# Editing a minibinder against Nodulation protein D 2

The surface this binder covers on Nodulation protein D 2, from Alphaproteobacteria, combines a helical face, neighboring loops and a hydrophobic patch, with charged residues around the edges. The binder is a 69-residue miniprotein that lays two helices against it. All structures and binding effects described here are computed; none are measured.

Target sequence, possibly one domain of the protein: MSEIQLHRLDLNLLVTFEVLMDEGSVARAAEKLGKTPSAVSHALARLREQVGDPLMVKVGGKMQPSPFALTLIEEVRPILRSIQRVVAPPKTFDPATSTRTFRIAVPAIPSLINAVFARLSEDAPGVSLEWVGLGPHVYAAVADERIDLGFLGADKQLPEGLVEHVMPPLTRYTFMRRGHPALGNWGKKAWLDWPHVVVGLSDAARQTVEDSIKRDGLNRRIGAHIPEFSGIGPLLSGSNMLATNLKPFLGADITTYGLVWRPPPVDLPTITFRFFWSARLTADPGNRWLREIVIGAFEALCDDAKGLHDG

Starting binder sequence: MLTDEDAEAFIRRNRAGSAAALSERRDRLRRGESVDDIDPSEYITDPDFTDEEIEDIAAFLMLEVIFEL

Co-folded model of the target and the binder:
């Protein structure tokens, strides 16, 4: 096994490689780097020699990454970001002129999406926001700076290297259409008599959660299993289904679809959530701008929810 | 790398143990107790998965608890 000396590695080749992977063409990468296409092609050829892999190959007239390149870029990106922070830390962030891409792992709540993009449209038209899925990977991805801002339950100790903003506890309510028959004698029997809408990622996960509910002595019927919160409002307004969920997660849809709510007739604990980011990004002005917008928008949803009264 | 298909297969094979872990977590939260020491591997033994993979799947199931009910 050969040992590579850092002083013999041309780090500028990795910079060119990242831009090429991001742009998907030599011409666009050359434009972004202020170089000729031949200079970019030369840099790629030199990197191929150093790592022993083609990295990018032409397939059907398009440049495609090799399997090794796909693995390499995931390691290279955080390293280059760390080097840049050490050598030339960003002193300012101007939303009006930035073309930065941010990645966030928060629930895709329609009211939250609308509030965040209203701010981006006004203040940061060149910024791109990638809304990534929630999953087991989120803590590690935020710690590695592959995701700029995460949002998960606050019941687990925060992993090392992260900084959190803990939200106040939230209470679940059972939502239904105005005029629902269950309203006449609301309680556990009514809650069990009608089918429920649940939001979840997979059928097996949903079945496991339902099994745990059965262990608590509750055997409800599921009328719909949907992947997104945006489906709750339409489904409830057009049916006699029930949905037990959080007011901020429904947001403006409560009013838009004329929903009413009642305390669930089961003893459900409050849920506490947190936003979190890498400690290394706490002083980054772009990350600060991003998290202030997203956290502020969610706080506004929570405040709006406190003002809702069953009509 | 743990895939969505691997997680689905694990959940399907280990429903009873996973449901028990979720029920215990909910009970502790109701009592205001810590859930940090609930180890999914104590409820589930699966030779096809490492303890780390089981913990990652359990953390994903805990996200589903957010959307529970």
């Amino acid at each position: 096994m050969s040992e590579i000396q850092l002083h013999r590695l041309d780090l500028n080749l990795l910079v060119t490689f990242e831009v090429l992977m991001d742009e998907g063409s030599v011409a666009r990468a050359a434009e972004k780097l202020g170089k000729t296409p031949s200079a970019v092609s030369h840099a790629l050829a030199r990197l191929r020699e150093q790592v022993g892999d083609p990295l990018m190959v032409k397939v059907g007239g398009k440049m495609q990454p090799s399997p090794f390149a796909l693995t390499l870029i995931e390691e290279v990106r955080p390293i280059l970001r760390s080097i840049q922070r050490v050598v030339a830390p960003p002193k300012t962030f101007d939303p009006a002129t930035s073309t930065r891409t941010f990645r966030i792992a928060v629930p895709a709540i329609p009211s939250l999406i609308n509030a965040v993009f209203a701010r981006l449209s006004e203040d940061a038209p060149g910024v791109s926001l990638e809304w990534v899925g929630l999953g087991p990977h989120v803590y590690a991805a935020v710690a590695d700076e592959r995701i700029d801002l995460g949002f998960l339950g606050a019941d687990k100790q925060l992993p090392e290297g992260l900084v959190e903003h803990v939200m106040p506890p939230l209470t679940r309510y059972t939502f239904m259409r105005r005029g629902h028959p269950a309203l006449g004698n609301w309680g556990k029997k009514a809650w069990l008599d009608w089918p429920h809408v649940v939001v979840g990622l997979s059928d097996a996960a949903r079945q496991t959660v339902e099994d745990s509910i059965k262990r608590d002595g509750l055997n409800r019927r599921i009328g719909a299993h949907i992947p997104e919160f945006s489906g709750i409002g339409p489904l409830l307004s057009g049916s006699n289904m029930l949905a037990t969920n959080l007011k901020p997660f429904l947001g403006a849809d409560i009013t838009t679809y004329g929903l009413v709510w009642r305390p669930p007739p089961v003893d459900l604990p409050t849920i506490t959530f947190r936003f979190f980011w890498s400690a290394r990004l706490t002083a980054d002005p772009g990350n600060r701008w991003l998290r202030e917008i997203v956290i502020g928008a969610f706080e506004a949803l929570c405040d709006d929810a406190k003002g809702l009264h069953d009509g | 790398m743990l895939t969505d298909e691997d997680a689905e297969a694990f959940i399907r094979r280990n429903r009873a143990g996973s449901a028990a872990a979720l029920s215990e977590r909910r009970d502790r939260l109701r009592r205001g107790e810590s859930v940090d020491d609930i180890d999914p591997s104590e409820y589930i033994t699966d030779p096809d998965f490492t303890d780390e993979e089981i913990e990652d799947i359990a953390a994903f199931l805990m996200l589903e608890v957010i959307f529970e009910l």

Each mutant is made from and compared with the parent sequence, meaning the best design so far. Residues belong to the binder unless identified as the target's.

## I11V/R25K

In the first helix, I11 rests against target A204 and A205, while R25 forms a salt bridge with target D155. From what the model says, the pair likely has little effect on binding, so the parent sequence stays. The mutant cannot be placed reliably, leaving this tolerance unexplained.

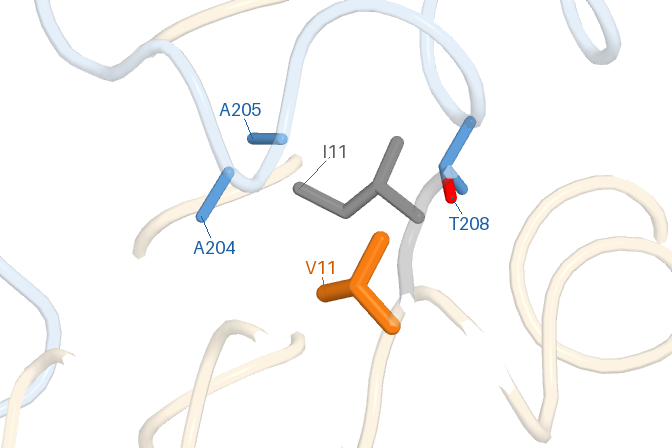
I11V beside target A204, A205 and T208, with the old side chain gray, the new one orange and target residues blue. Throughout, dashed lines are the polar contacts of just the one model drawn; the discussion ignores those that don't recur across predictions.

## E8W/D36P

E8, in the first helix, hydrogen-bonds to target S202 and touches target A204. Loop residue D36 only grazes target D155, K156 and Q157. Once these edits are made, the binder is expected to grip more loosely. Its placement is uncertain, but tryptophan cannot accept hydrogen bonds as glutamate does, and proline restricts the backbone; either could matter.

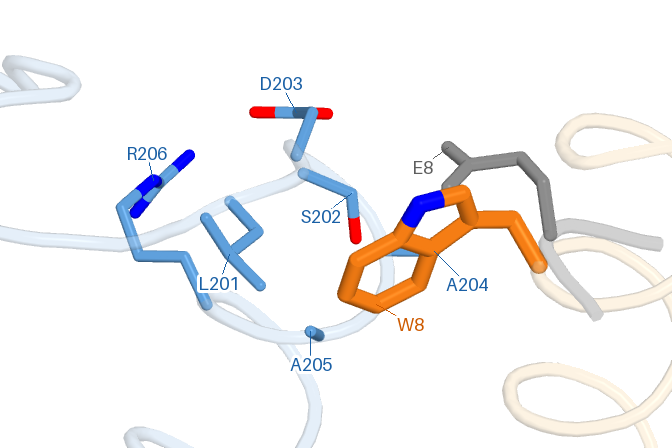
E8W, overlaid on the parent's pose, near target S202, D203 and A204.

## R30Y/F60L

R30, in the first helix, pairs with target D216. F60, in the second, lies against target G135, P136 and L201. The predicted change in binding is a decrease. No dependable geometry emerges, though losing either a salt bridge or a broad aromatic surface could account for it.

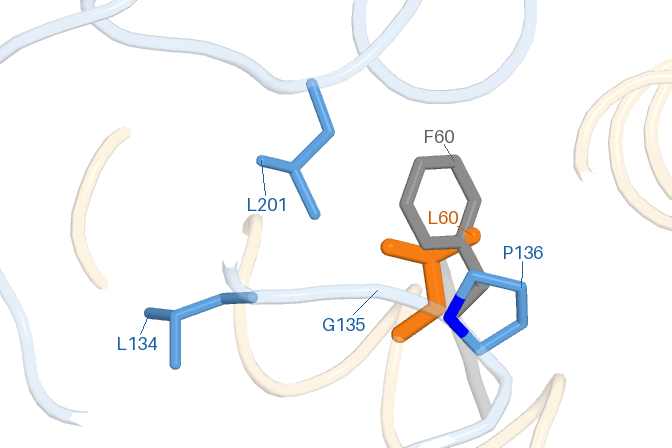
F60L beside target L134, G135, P136 and L201.

## E64V

E64, in the second helix, contacts target G200, L201 and A205 and hydrogen-bonds to the backbone of target L201. After E64V, the modelled interface is plausibly more stable, and this mutant becomes the parent sequence.

Valine gives up the hydrogen bond but still touches target L201 and A205. Burying a carboxylate means stripping away its water, so a compact hydrophobic side chain probably suits this largely nonpolar spot better.

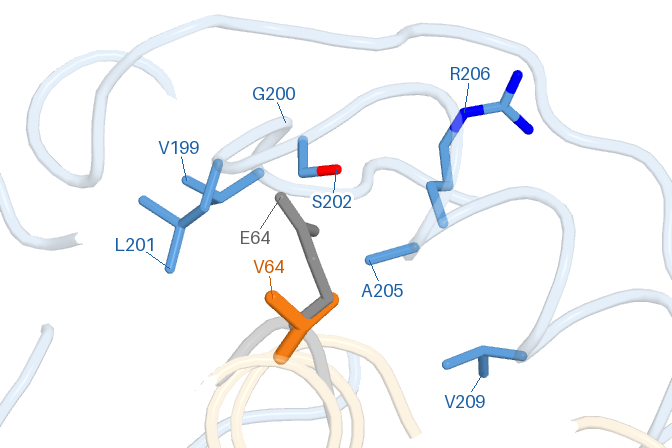
E64V among target G200, L201, A205 and V209.

## L69E

The terminal residue, L69, nestles against target I213 and L268. With L69E, predicted affinity worsens. Glutamate gains a salt bridge to target R172 and a backbone hydrogen bond to target R220, but in this setting they apparently fail to repay the lost hydrophobic packing.

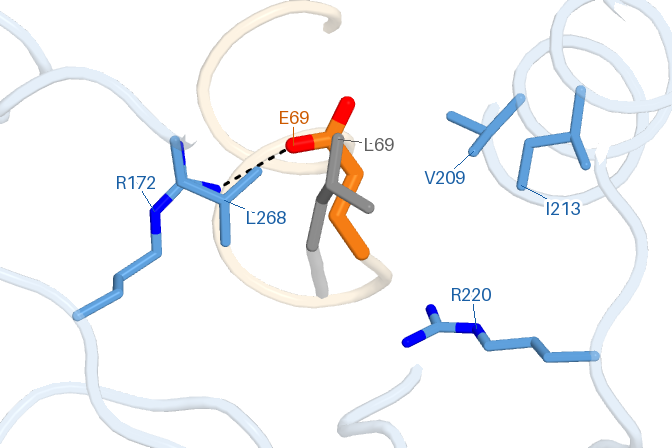
L69E with target R172, I213, R220 and L268.

## E8W

In the current parent sequence, E8 hydrogen-bonds to target S202 and to the backbone of target D203 and A204. By the model's reckoning, the E8W mutant is a weaker binder. The ring's position is unresolved, but this lone edit suggests that the start of the target helix prefers a hydrogen-bond acceptor to aromatic bulk.

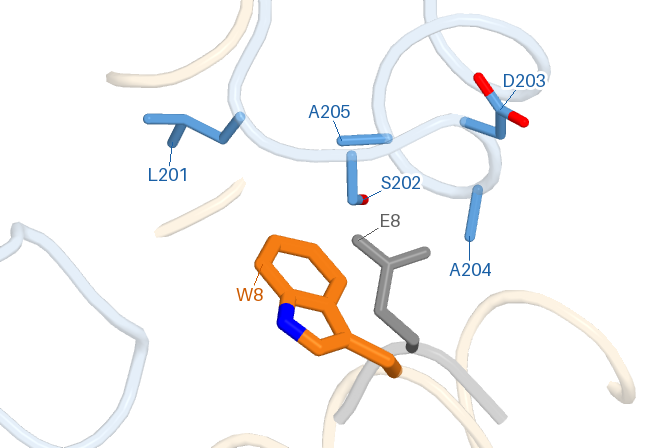
E8W beside target S202, D203 and A204.

## L2R/F67Y

L2, in the opening loop, touches target P136. F67, in the second helix, sits among target L201, F229, F249 and F273. The model suggests that binding is likely about the same, and neither edit is carried forward here.

R2 contacts target H137. Y67 keeps target L201 and F229, trades the other rings for target L134 and V199, and makes a backbone hydrogen bond to target R206. The edits may each be neutral, or they may cancel.

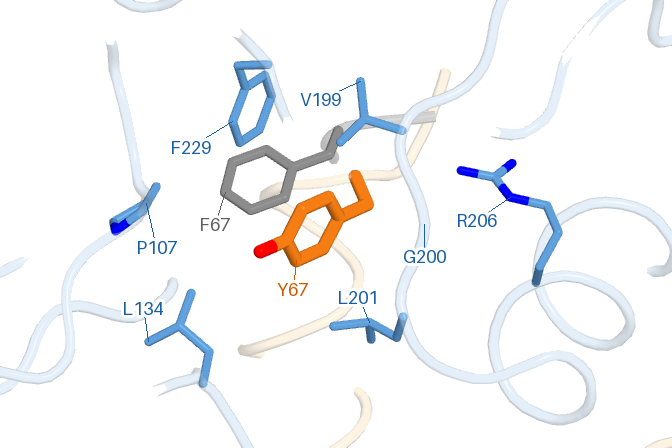
F67Y among target L134, V199, L201, R206 and F229.

## L22H

L22, in the first helix, leans on target V209 and S212. With histidine in its place, the binder is predicted to hold the target less tightly. No trustworthy contacts are available, but a polar ring is probably a poorer partner for the target's valine.

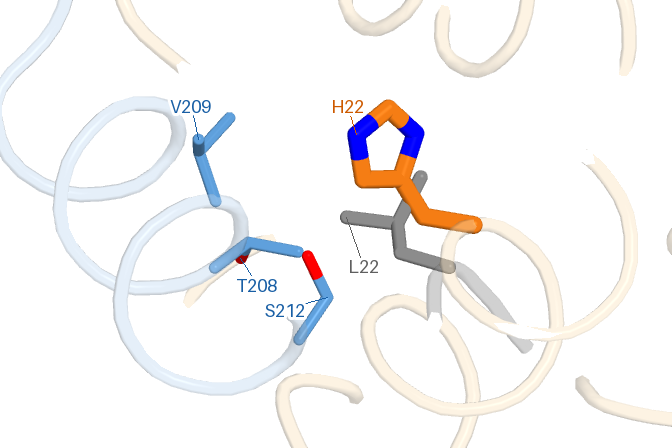
L22H beside target T208, V209 and S212.

## L61N

L61, in the second helix, covers target A205 and T208. Computed binding shows a large decrease with L61N. The mutant's position is uncertain. Asparagine is polar and a poorer helix former than leucine, so both packing and the helix itself may suffer.

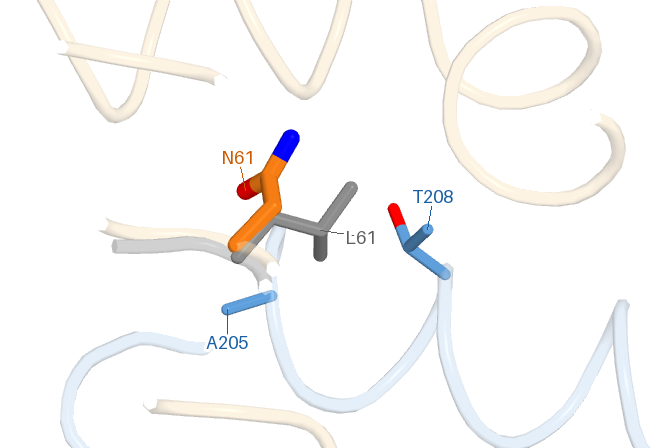
L61N beside target A205 and T208.

## E8H/I57G

E8 hydrogen-bonds along target S202 to A204, while I57, in the second helix, touches target P136. After both edits, the modelled interface is plausibly far less stable. Without a reliable structure the cause remains open: histidine removes the carboxylate, while glycine removes a packing side chain and tends to loosen helices.

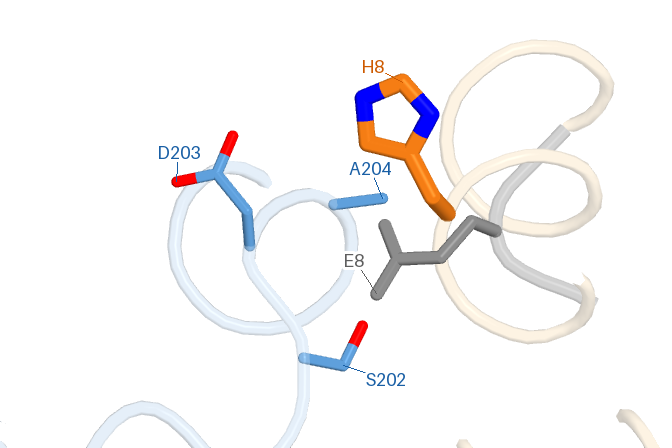
E8H, overlaid on the parent's pose, near target S202, D203 and A204.

## L2R/A20V

L2 rests on target P136, and A20, in the first helix, just brushes target R215. Predicted affinity improves greatly, and both edits join E64V in the parent sequence.

R2 lies against target H137, V20 makes fuller contact with target R215, and nearby S23 gains hydrogen bonds to target S212. Valine's extra bulk may help seat the helix. Since L2R/F67Y brings no gain, it is tempting to credit A20V, but no mutant tests either edit alone.

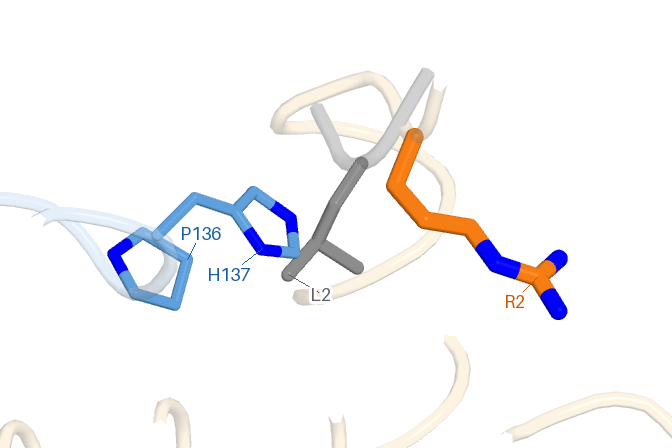
L2R beside target P136 and H137.

## L69F

L69 now touches target I213, L218 and L268, and its backbone hydrogen-bonds to target R220. The model rates L69F a far weaker binder than the parent sequence. Phenylalanine keeps these contacts and adds target W191, so the local contacts do not explain the drop. Elsewhere, S23 loses its bonds to target S212, hinting that the larger ring shifts the binder.

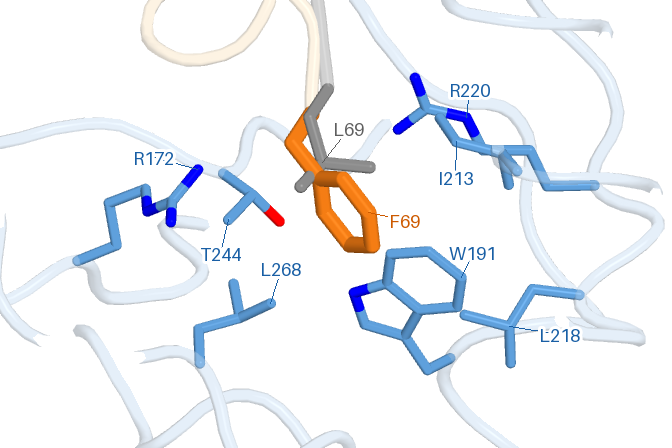
L69F among target W191, I213, L218, R220 and L268.

## F60L/F67L

F60 spreads across target L134, G135, P136 and S202, while F67 meets target L201, F229, F249 and F273. According to the model, replacing both with leucine likely diminishes binding sharply.

L60 retains only target G135 and P136. L67 keeps its aromatic partners and adds a backbone hydrogen bond to target N245, but loses target L201. Leucine probably fills one or both sites less completely than phenylalanine.

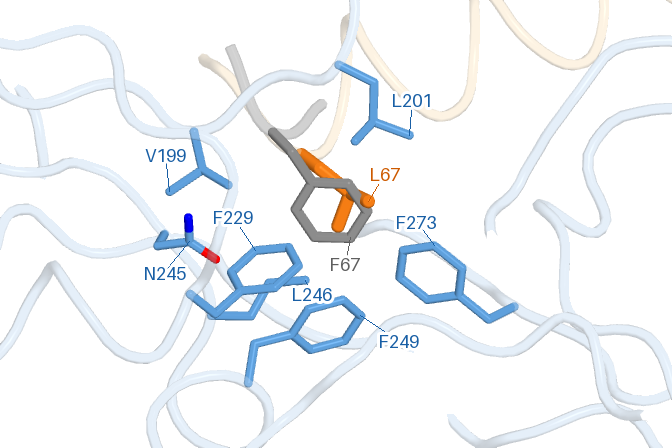
F67L among target L201, F229, N245, F249 and F273.

## R25A/E68L

R25 pairs with target D155 and lies along target K156. E68, ending the second helix, touches target G200 and hydrogen-bonds to the backbone of target L201, while its own backbone bonds to target R220. Once both edits are made, the predicted grip is much looser.

A25 has no lasting target contact. L68 keeps the bond to target R220 and meets target V198, V199, R206 and V209. Lost polar interactions at either position may outweigh this new packing.

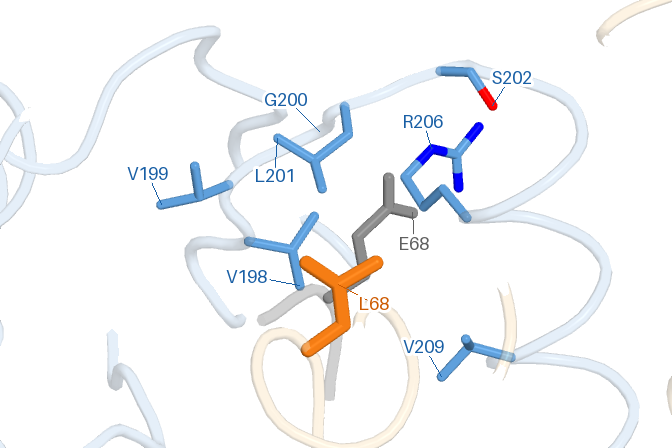
E68L among target V198, V199, L201, R206 and V209.

## E68Y/L69E

E68 contacts target G200 and L201, L69 contacts target I213, L218 and L268, and both backbones bond to target R220. After these edits, the modelled interface is plausibly more stable, and both are kept.

Y68 lies among target V198, R206, V209 and I213 and hydrogen-bonds to target E210 and H225, using both its ring and its hydroxyl. E69 forms a salt bridge with target R172 while still touching target I213 and L268. Because L69E alone is unfavorable in an earlier parent sequence, tyrosine may either supply the gain or let glutamate fit better.

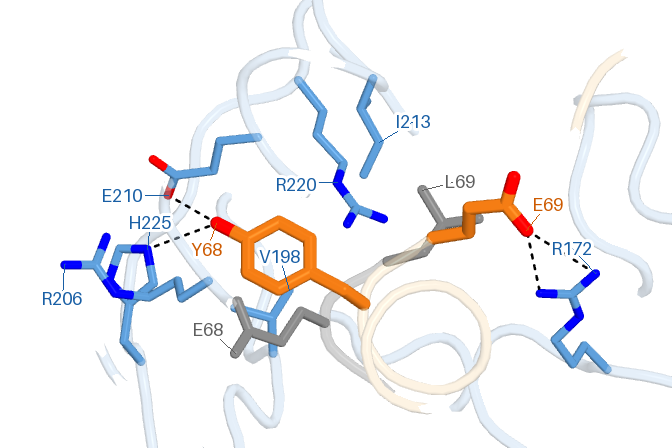
E68Y/L69E with target R172, V198, R206, E210, I213, R220 and H225.

## L2R/A20V/E64V/E68Y/L69E

The best design carries these five edits. It is predicted to bind far better than the starting design, and its interface is modelled with confidence.

Final binder sequence: MRTDEDAEAFIRRNRAGSAVALSERRDRLRRGESVDDIDPSEYITDPDFTDEEIEDIAAFLMLVVIFYE

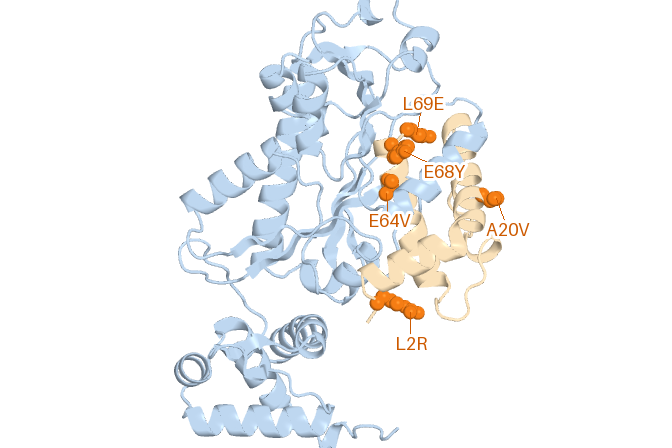
The final complex, with the target pale blue, the binder pale orange and side chains that differ from the start as orange spheres.

## What this target wants from a binder

The predictions favor a hydrophobic face on the second helix: leucine at 61 and valine at 64 beside target A205, flanked by aromatic rings at 60 and 67, although those rings are only tested in paired edits. At the terminus, they favor tyrosine at 68, reaching target E210 and H225, together with glutamate at 69, facing target R172.

Along the first helix, they favor glutamate at 8 to accept hydrogen bonds near target S202, and leucine at 22 against target V209. Arginine at 2 and valine at 20 are favored as a pair.

They argue against tryptophan at 8, polar replacements at 22 or 61, a buried carboxylate at 64, leucines in place of both central rings, and the pairs E8H/I57G and R25A/E68L. At 69, they disfavor both phenylalanine and glutamate introduced alone, even though each makes a new contact. An added interaction has to be weighed against whatever the interface gives up for it.